Client: The target is a GST N-terminal domain-containing protein from Anaerolineae: MIKLYRPADCPDCAEIEAALQEMVVAHQVIVLEGGQTAAELGPKVALPAIRENNRTISGPGAINTYLKELAKFVADWQRFQSDSCYLDDEGQTC

The starting nanobody, numbered sequentially, is: EVQLVESGGGLVQAGGSLGLSCSASGLIFSKVNVGWYRQAPGKQREFVARINKYGRIDYADTVKGRFTISRDNAKNTVYLQMNSLKPEDTAVYYCSSVDGVMEIYWGQGTLVTVSS

Computed backbone of the complex, before any changes:
């Protein structure tokens, strides 16, 4: 599960959240208030930060690079899935 | 919690073979699509091979004919058999799963080093 950890006041977060929503990728947004921390991020991670399993991405350049790589990953999978036409328990998938 | 754990990495000579495994837990394995990716030092993570929940397979051009992906849903495991290995195959190999709602998981990776 992709998680976006952000402060309550985050001018750059709207663009990050819009990108994740536009990709139609499963994600959570977690707002950390008043110096709250998250154990999985560690003590000195600047917000906003993206957590992807065991990888933490922080900083505007690194987040932008991550979003571009994620968009390519999602697009590649969507193309591969659209080339498949098999019946499953939920019906035909094309 | 969902976990993907890669194993089978190591040092192998060029021309040799190595089998990788990825064990999954905390998900319905028969309903997910699974892939192998790799990242060499200083490079971006790149696609290697994938197998969807119906068994359709795709390979990167650089590994076609040398690598084989397979899955065993009874064991919640996906495999990558790597033959005719080259030094340029040296990388950390990652297992990834993707479900029908684009929920994405990654393993921590296993290092493969191919020496000449």
């Amino acid at each position: 599960m992709i998680k976006l950890y952000r402060p309550a006041d985050c001018p750059d977060c709207a663009e990050i959240e819009a990108a994740l929503q536009e990709m139609v990728v499963a994600h959570q947004v977690i707002v950390l208030e008043g110096g709250q921390t998250a154990a999985e991020l560690g003590p000195k991670v600047a917000l906003p930060a993206i957590r992807e399993n065991n990888r933490t991405i922080s900083g505007p350049g690194a987040i932008n690079t991550y979003l571009k790589e994620l968009a390519k990953f999602v697009a590649d999978w969507q193309r591969f899935q659209s080339d498949s036409c098999y019946l499953d328990d939920e019906g035909q998938t094309c | 919690e969902v976990q993907l754990v890669e194993s089978g990495g190591g040092l192998v000579q060029a021309g040799g073979s190595l089998g990788l495994s990825c064990s999954a837990s905390g998900l319905i394995f028969s309903k997910v699509n699974v892939g192998w990716y790799r990242q060499a030092p200083g490079k971006q993570r790149e696609f290697v091979a994938r197998i969807n929940k119906y068994g359709r397979i795709d390979y990167a051009d650089t590994v076609k004919g040398r690598f084989t992906i397979s899955r065993d849903n009874a064991k919640n495991t996906v495999y990558l058999q790597m033959n005719s290995l080259k030094p340029e195959d040296t990388a950390v190999y990652y297992c990834s799963s993707v479900d029908g709602v684009m929920e994405i998981y990654w393993g921590q990776g296993t290092l493969v080093t191919v020496s000449s």

Consultant: All structures and binding effects here are computed, not measured.

Client: What do R56Y, S96P and V98L do in round one?

Consultant: They are predicted to impair binding severely. In CDR2, Arg56 hydrogen-bonds to target Ser84 and the backbones of Phe80 and Asp83, whereas tyrosine only rests against Ser84. In CDR3, Pro96 gains contact with target Phe73, but Leu98 loses it. No single change can be blamed, and the starting design remains the template.

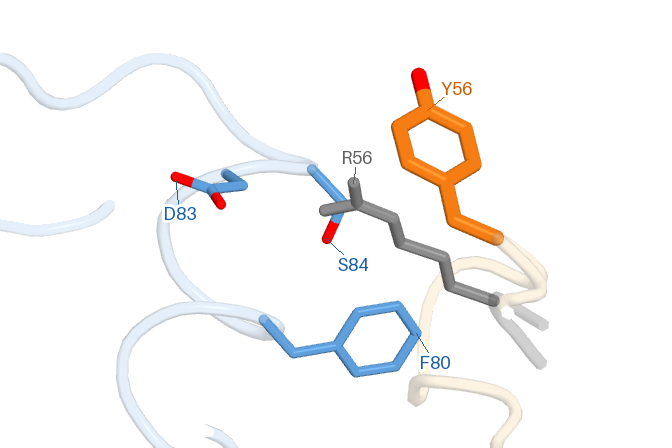
R56Y beside target Phe80, Asp83 and Ser84, with the old side chain gray, the new orange and target residues blue. In every panel, a dashed line is a polar contact in that particular model; some don't hold up in repeat predictions, and the text doesn't count them.

Client: What about R56K with E103D?

Consultant: Predicted binding is improved, and this becomes the template. Lys56 gives up arginine's hydrogen bonds and just lies against target Phe80. In CDR3, Asp103 keeps glutamate's contacts with target Met1 and Ala26 and adds a hydrogen bond to the Met1 backbone. The shorter acid may fit better, though its effect is not isolated.

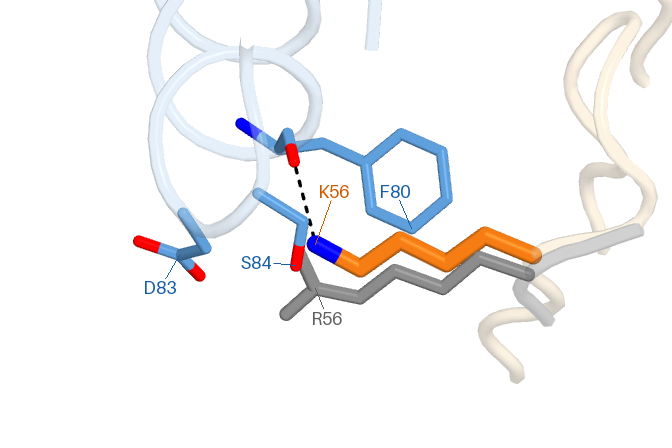
R56K near target Phe80, Asp83 and Ser84.

Client: And Y105F?

Consultant: It is predicted to be tolerated, with no clear gain, so the template stays. Phenylalanine at this CDR3 position still touches target Asn53 but loses tyrosine's contact and hydrogen bond with Met1. That bond apparently contributes little here.

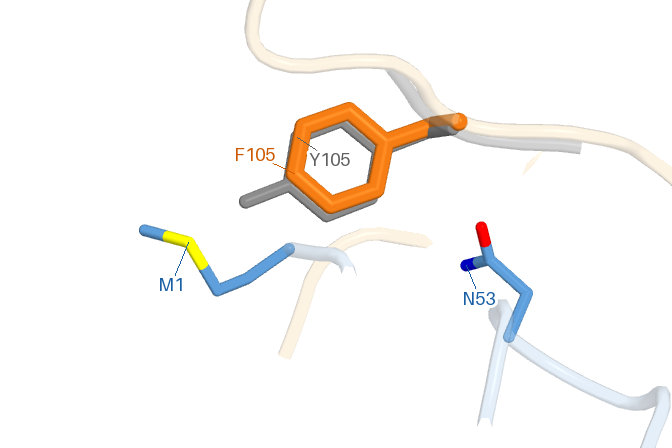
Y105F with target Met1 and Asn53.

Client: Round four pairs N52S with D103E.

Consultant: The pair is predicted to destabilize the complex and is dropped. Ser52 in CDR2 touches target Phe80 as asparagine does. Glu103 loses the hydrogen bond to the target's Met1 backbone, a plausible cause, although the serine could also matter.

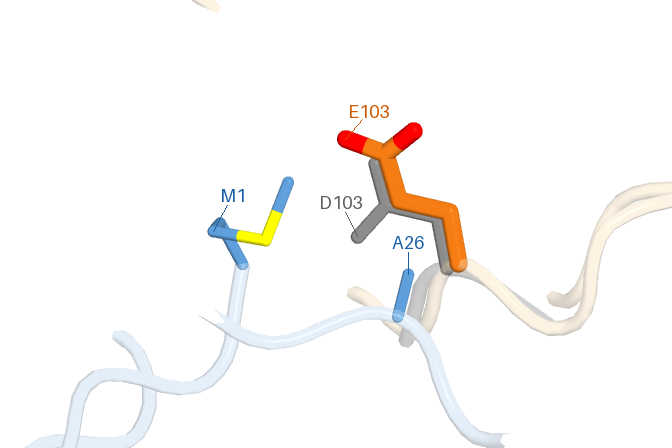
D103E with target Met1 and Ala26.

Client: How do Y54R, K56R and D103E fare?

Consultant: Predicted binding is reduced, so the template stands. Arg54 in CDR2 keeps tyrosine's contact with target Tyr86 but not Thr93, and Arg56 merely touches target Phe80, as lysine does. Glu103 again lacks the backbone bond, which fits a preference for aspartate without proving it.

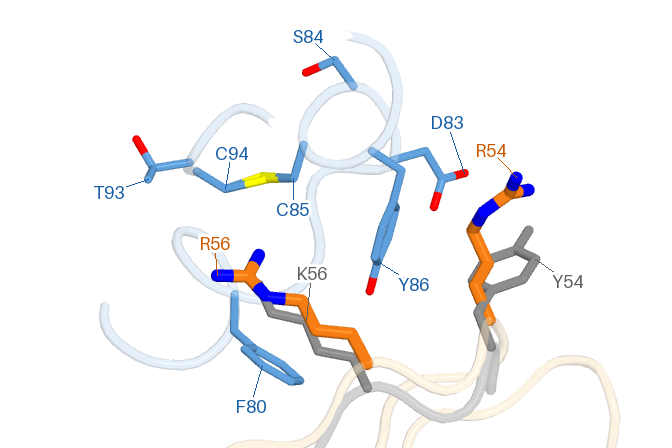
K56R and Y54R near target Phe80, Asp83, Ser84 and Tyr86.

Client: What happens with K31H?

Consultant: Predicted binding is essentially unchanged, and Lys31 stays. Neither side chain at this CDR1 position makes lasting contact with the target.

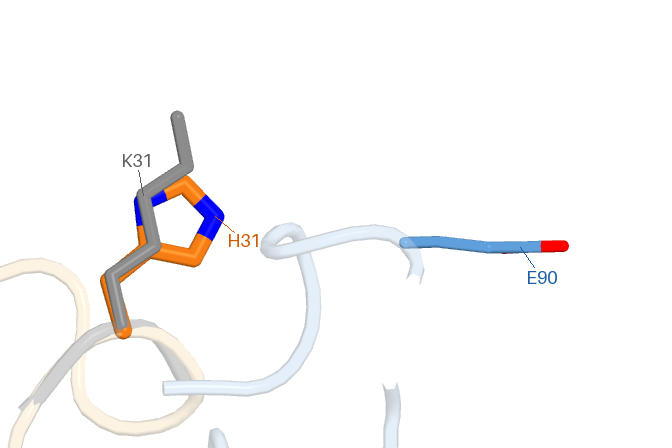
K31H and target Glu90.

Client: And with Y105N?

Consultant: This change is predicted to be advantageous and joins the template. Asn105 keeps a hydrogen bond to the target's Met1 backbone and adds one to target Asn53, while binder Ile104 now bonds to Met1, backbone to backbone. A small amide, able to both donate and accept hydrogen bonds, seems to suit this polar spot better than a ring.

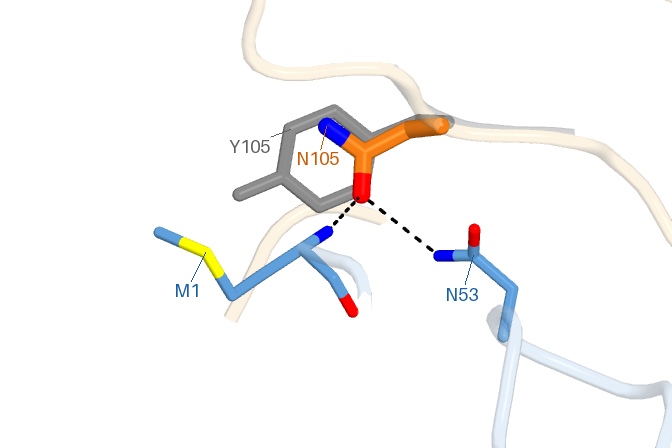
Y105N beside target Met1 and Asn53.

Client: Round eight brings V34I, D58K and G100D.

Consultant: Together they are predicted to stabilize the complex, and all are carried forward. Their own contacts explain little: CDR1 residue 34 still grazes target Trp77, CDR2 residue 58 still lies against target Phe80, and CDR3 residue 100 has no steady partner. Elsewhere, binder Asn33 and Asn52 gain hydrogen bonds to target Gln81, and Lys56 to the Phe80 backbone, while bonds to target Trp77 and Ser84 disappear. The benefit may come from this rearrangement.

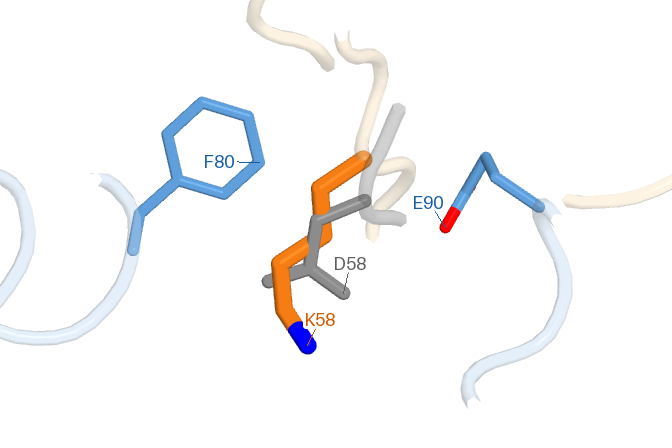
D58K with target Phe80 and Glu90.

Client: What of N33H, G35Q and R50N?

Consultant: They are predicted to be damaging and are left out. In CDR1, His33 still touches target Trp77 but loses the Gln81 bond, while Gln35 reaches target Phe73. In CDR2, Arg50 spans target Trp77 and Phe80, whereas the shorter asparagine meets only Phe80. Binder Asn52 and Lys56 also lose their newly gained bonds, which may add to the cost.

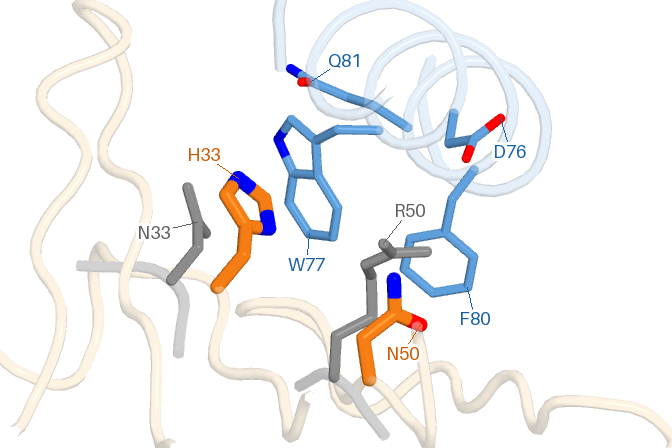
R50N and N33H near target Asp76, Trp77, Phe80 and Gln81.

Client: How about G55L, S96K and I104L?

Consultant: Predicted binding is sharply reduced, and the template is kept. Leu55 in CDR2 only brushes target Cys85 and Cys94, and Lys96, like serine, hardly reaches target Phe73. Leu104 retains its backbone bond but trades Phe73 for target Val25. The bonds to target Gln81 and the Phe80 backbone vanish too. Losing glycine's flexibility or crowding a charge near Phe73 could contribute, but these causes cannot be separated.

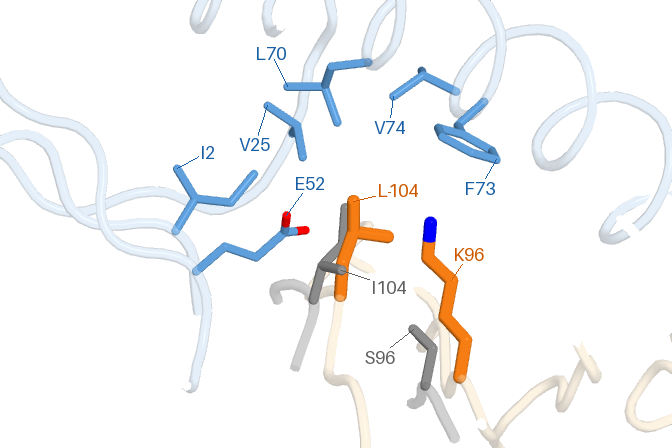
I104L and S96K near target Val25, Leu70, Phe73 and Val74.

Client: And G35N, I57L and V98T?

Consultant: This set is predicted to destabilize the complex greatly, so it is discarded. Asn35 and CDR2's Leu57 only skim the target. Val98 sits against target Phe73 and Trp77, but the more polar threonine keeps only Trp77, and the bonds to Gln81 and the Phe80 backbone go again. Leu98 also misses Phe73 in round one, suggesting that valine fits best, though neither replacement appears alone.

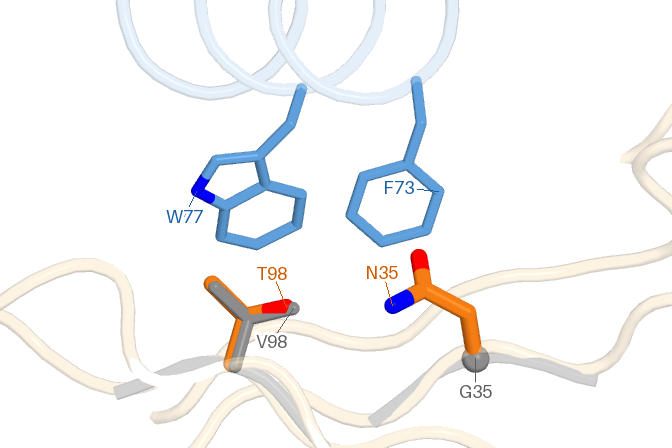
V98T and G35N with target Phe73 and Trp77.

Client: What does K56N do by itself?

Consultant: It is predicted to impair binding, so lysine stays. Lys56 hydrogen-bonds to the backbones of target Phe80 and Asp83 and touches Gln92, while asparagine only meets Ser84. The bonds to target Gln81 are lost as well. Lysine's reach and positive charge probably suit those backbone carbonyls.

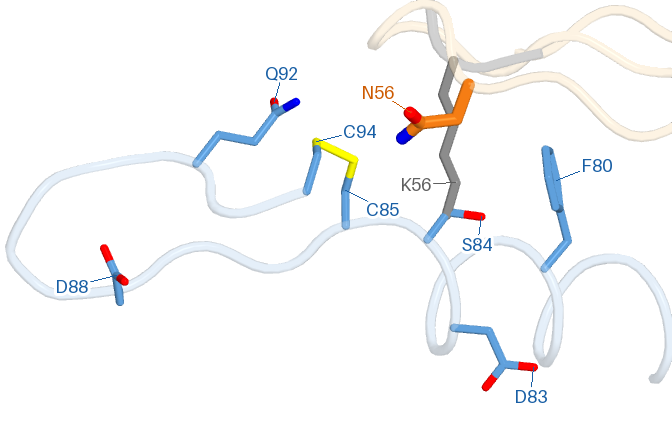
K56N near target Phe80, Asp83, Ser84 and Gln92.

Client: Round thirteen combines R50W and N52Y.

Consultant: Predicted binding is reduced, and neither is adopted. Trp50 touches target Trp77 but not Phe80, and Tyr52 touches Phe80 but loses the Gln81 bond. Binder Asn33 and Lys56 also lose bonds, so the bulky rings may disturb the polar network.

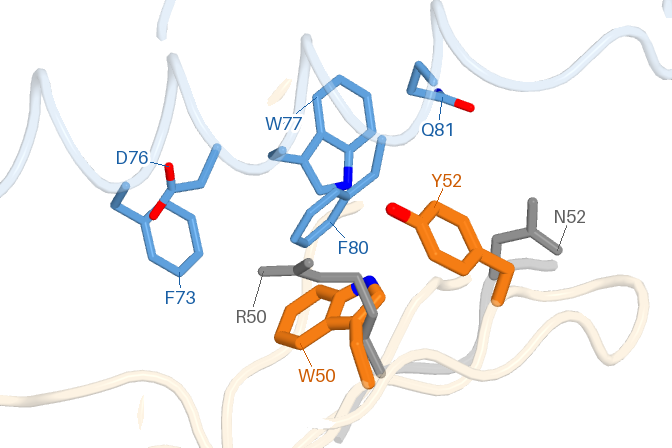
N52Y and R50W near target Trp77, Phe80 and Gln81.

Client: What about N105Y?

Consultant: The reversal is predicted to be damaging, so Asn105 remains. Tyrosine rests against target Asn53 but forms neither of asparagine's hydrogen bonds, supporting the reading from round seven.

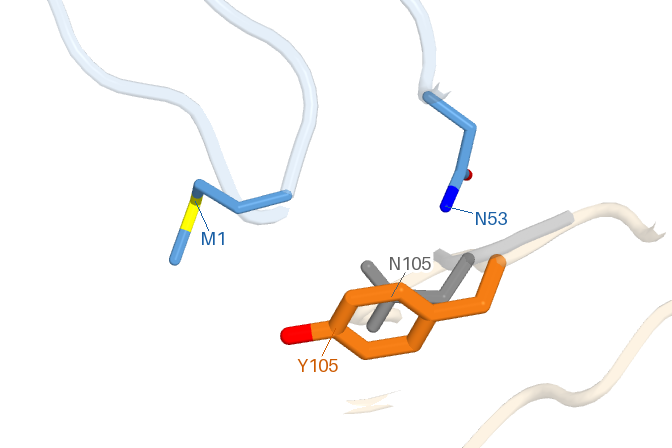
N105Y with target Met1 and Asn53.

Client: And R50Y alone?

Consultant: It is predicted to destabilize the complex, and Arg50 is retained. Tyrosine keeps target Phe80 but loses Trp77, and the bonds to Gln81 disappear. A new salt bridge from binder Lys58 to target Asp83 does not compensate. Arginine's long, flexible side chain seems better able to meet both rings.

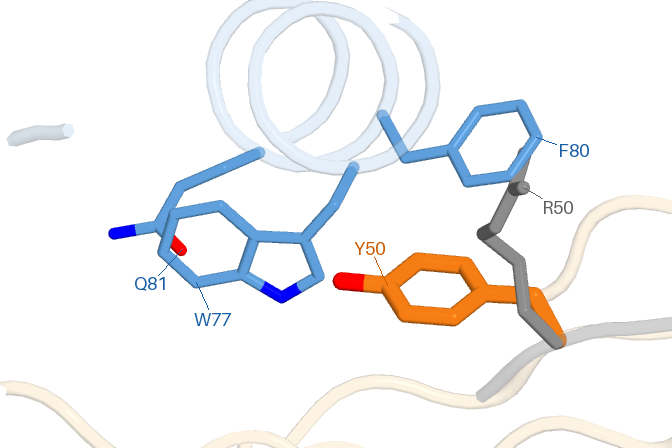
R50Y near target Trp77, Phe80 and Gln81, with the old binder laid onto the new pose.

Client: How does I51V fare?

Consultant: It is predicted to be tolerated but brings no gain, leaving the template as it is. Either CDR2 side chain only grazes target Trp77, so trimming a methyl group probably matters little.

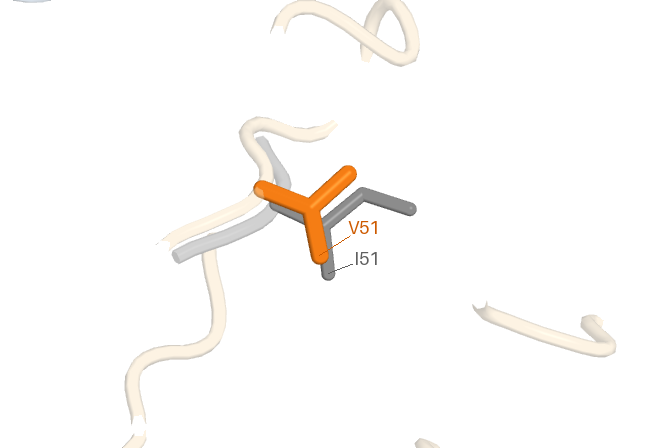
I51V, with no target residue close enough to be drawn.

Client: And I34A with D103F?

Consultant: They are predicted to impair binding and are not kept. Ala34 grazes target Trp77 as isoleucine does, though it may support the nanobody's core less well. Phe103 keeps contact with target Met1 and Ala26 but loses aspartate's hydrogen bond, as Glu103 does.

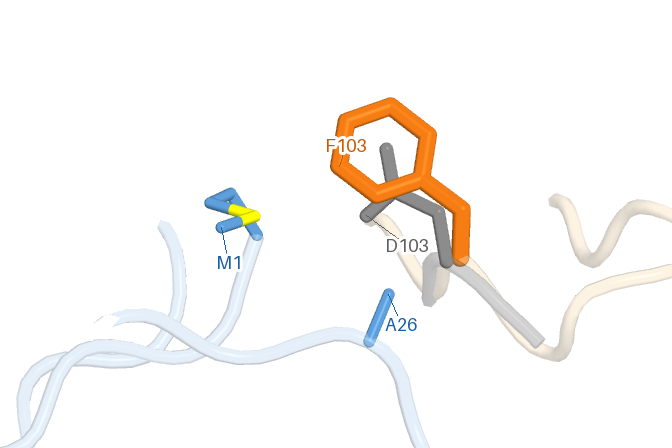
D103F with target Met1 and Ala26.

Client: Which design is best overall?

Consultant: The template from round eight, carrying V34I, R56K, D58K, G100D, E103D and Y105N. Its predicted binding is greatly improved over the start, and its modelled interface is confident: EVQLVESGGGLVQAGGSLGLSCSASGLIFSKVNIGWYRQAPGKQREFVARINKYGKIKYADTVKGRFTISRDNAKNTVYLQMNSLKPEDTAVYYCSSVDDVMDINWGQGTLVTVSS

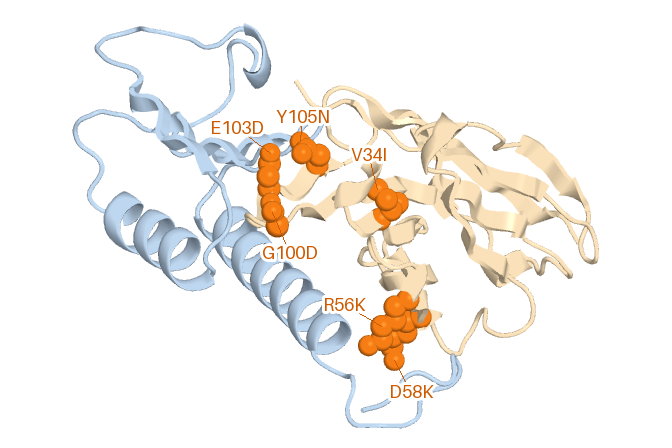
The whole final complex, with the target pale blue, the binder pale orange and side chains that differ from the start as orange spheres.

Client: What does this target want from a binder?

Consultant: The predictions favor covering its helical aromatics, Phe73, Trp77 and Phe80, with compact hydrophobic Val98 and Ile104, framework Tyr37 and Trp106, and a long Arg50. Beside these, they favor small amides at binder positions 33 and 52 for target Gln81, and Lys56 to reach the target backbone. Near target Met1 and Asn53, they favor short, polar Asp103 and Asn105, with binder Met102 lying against target Val25 and Val74.

The computed outcomes argue against aromatic rings at binder positions 50 and 105 and against shortening Lys56. Less certainly, because other changes accompany them, they disfavor replacing Gly35, Ser96, Val98 or Asp103. Positions 31 and 51 appear forgiving.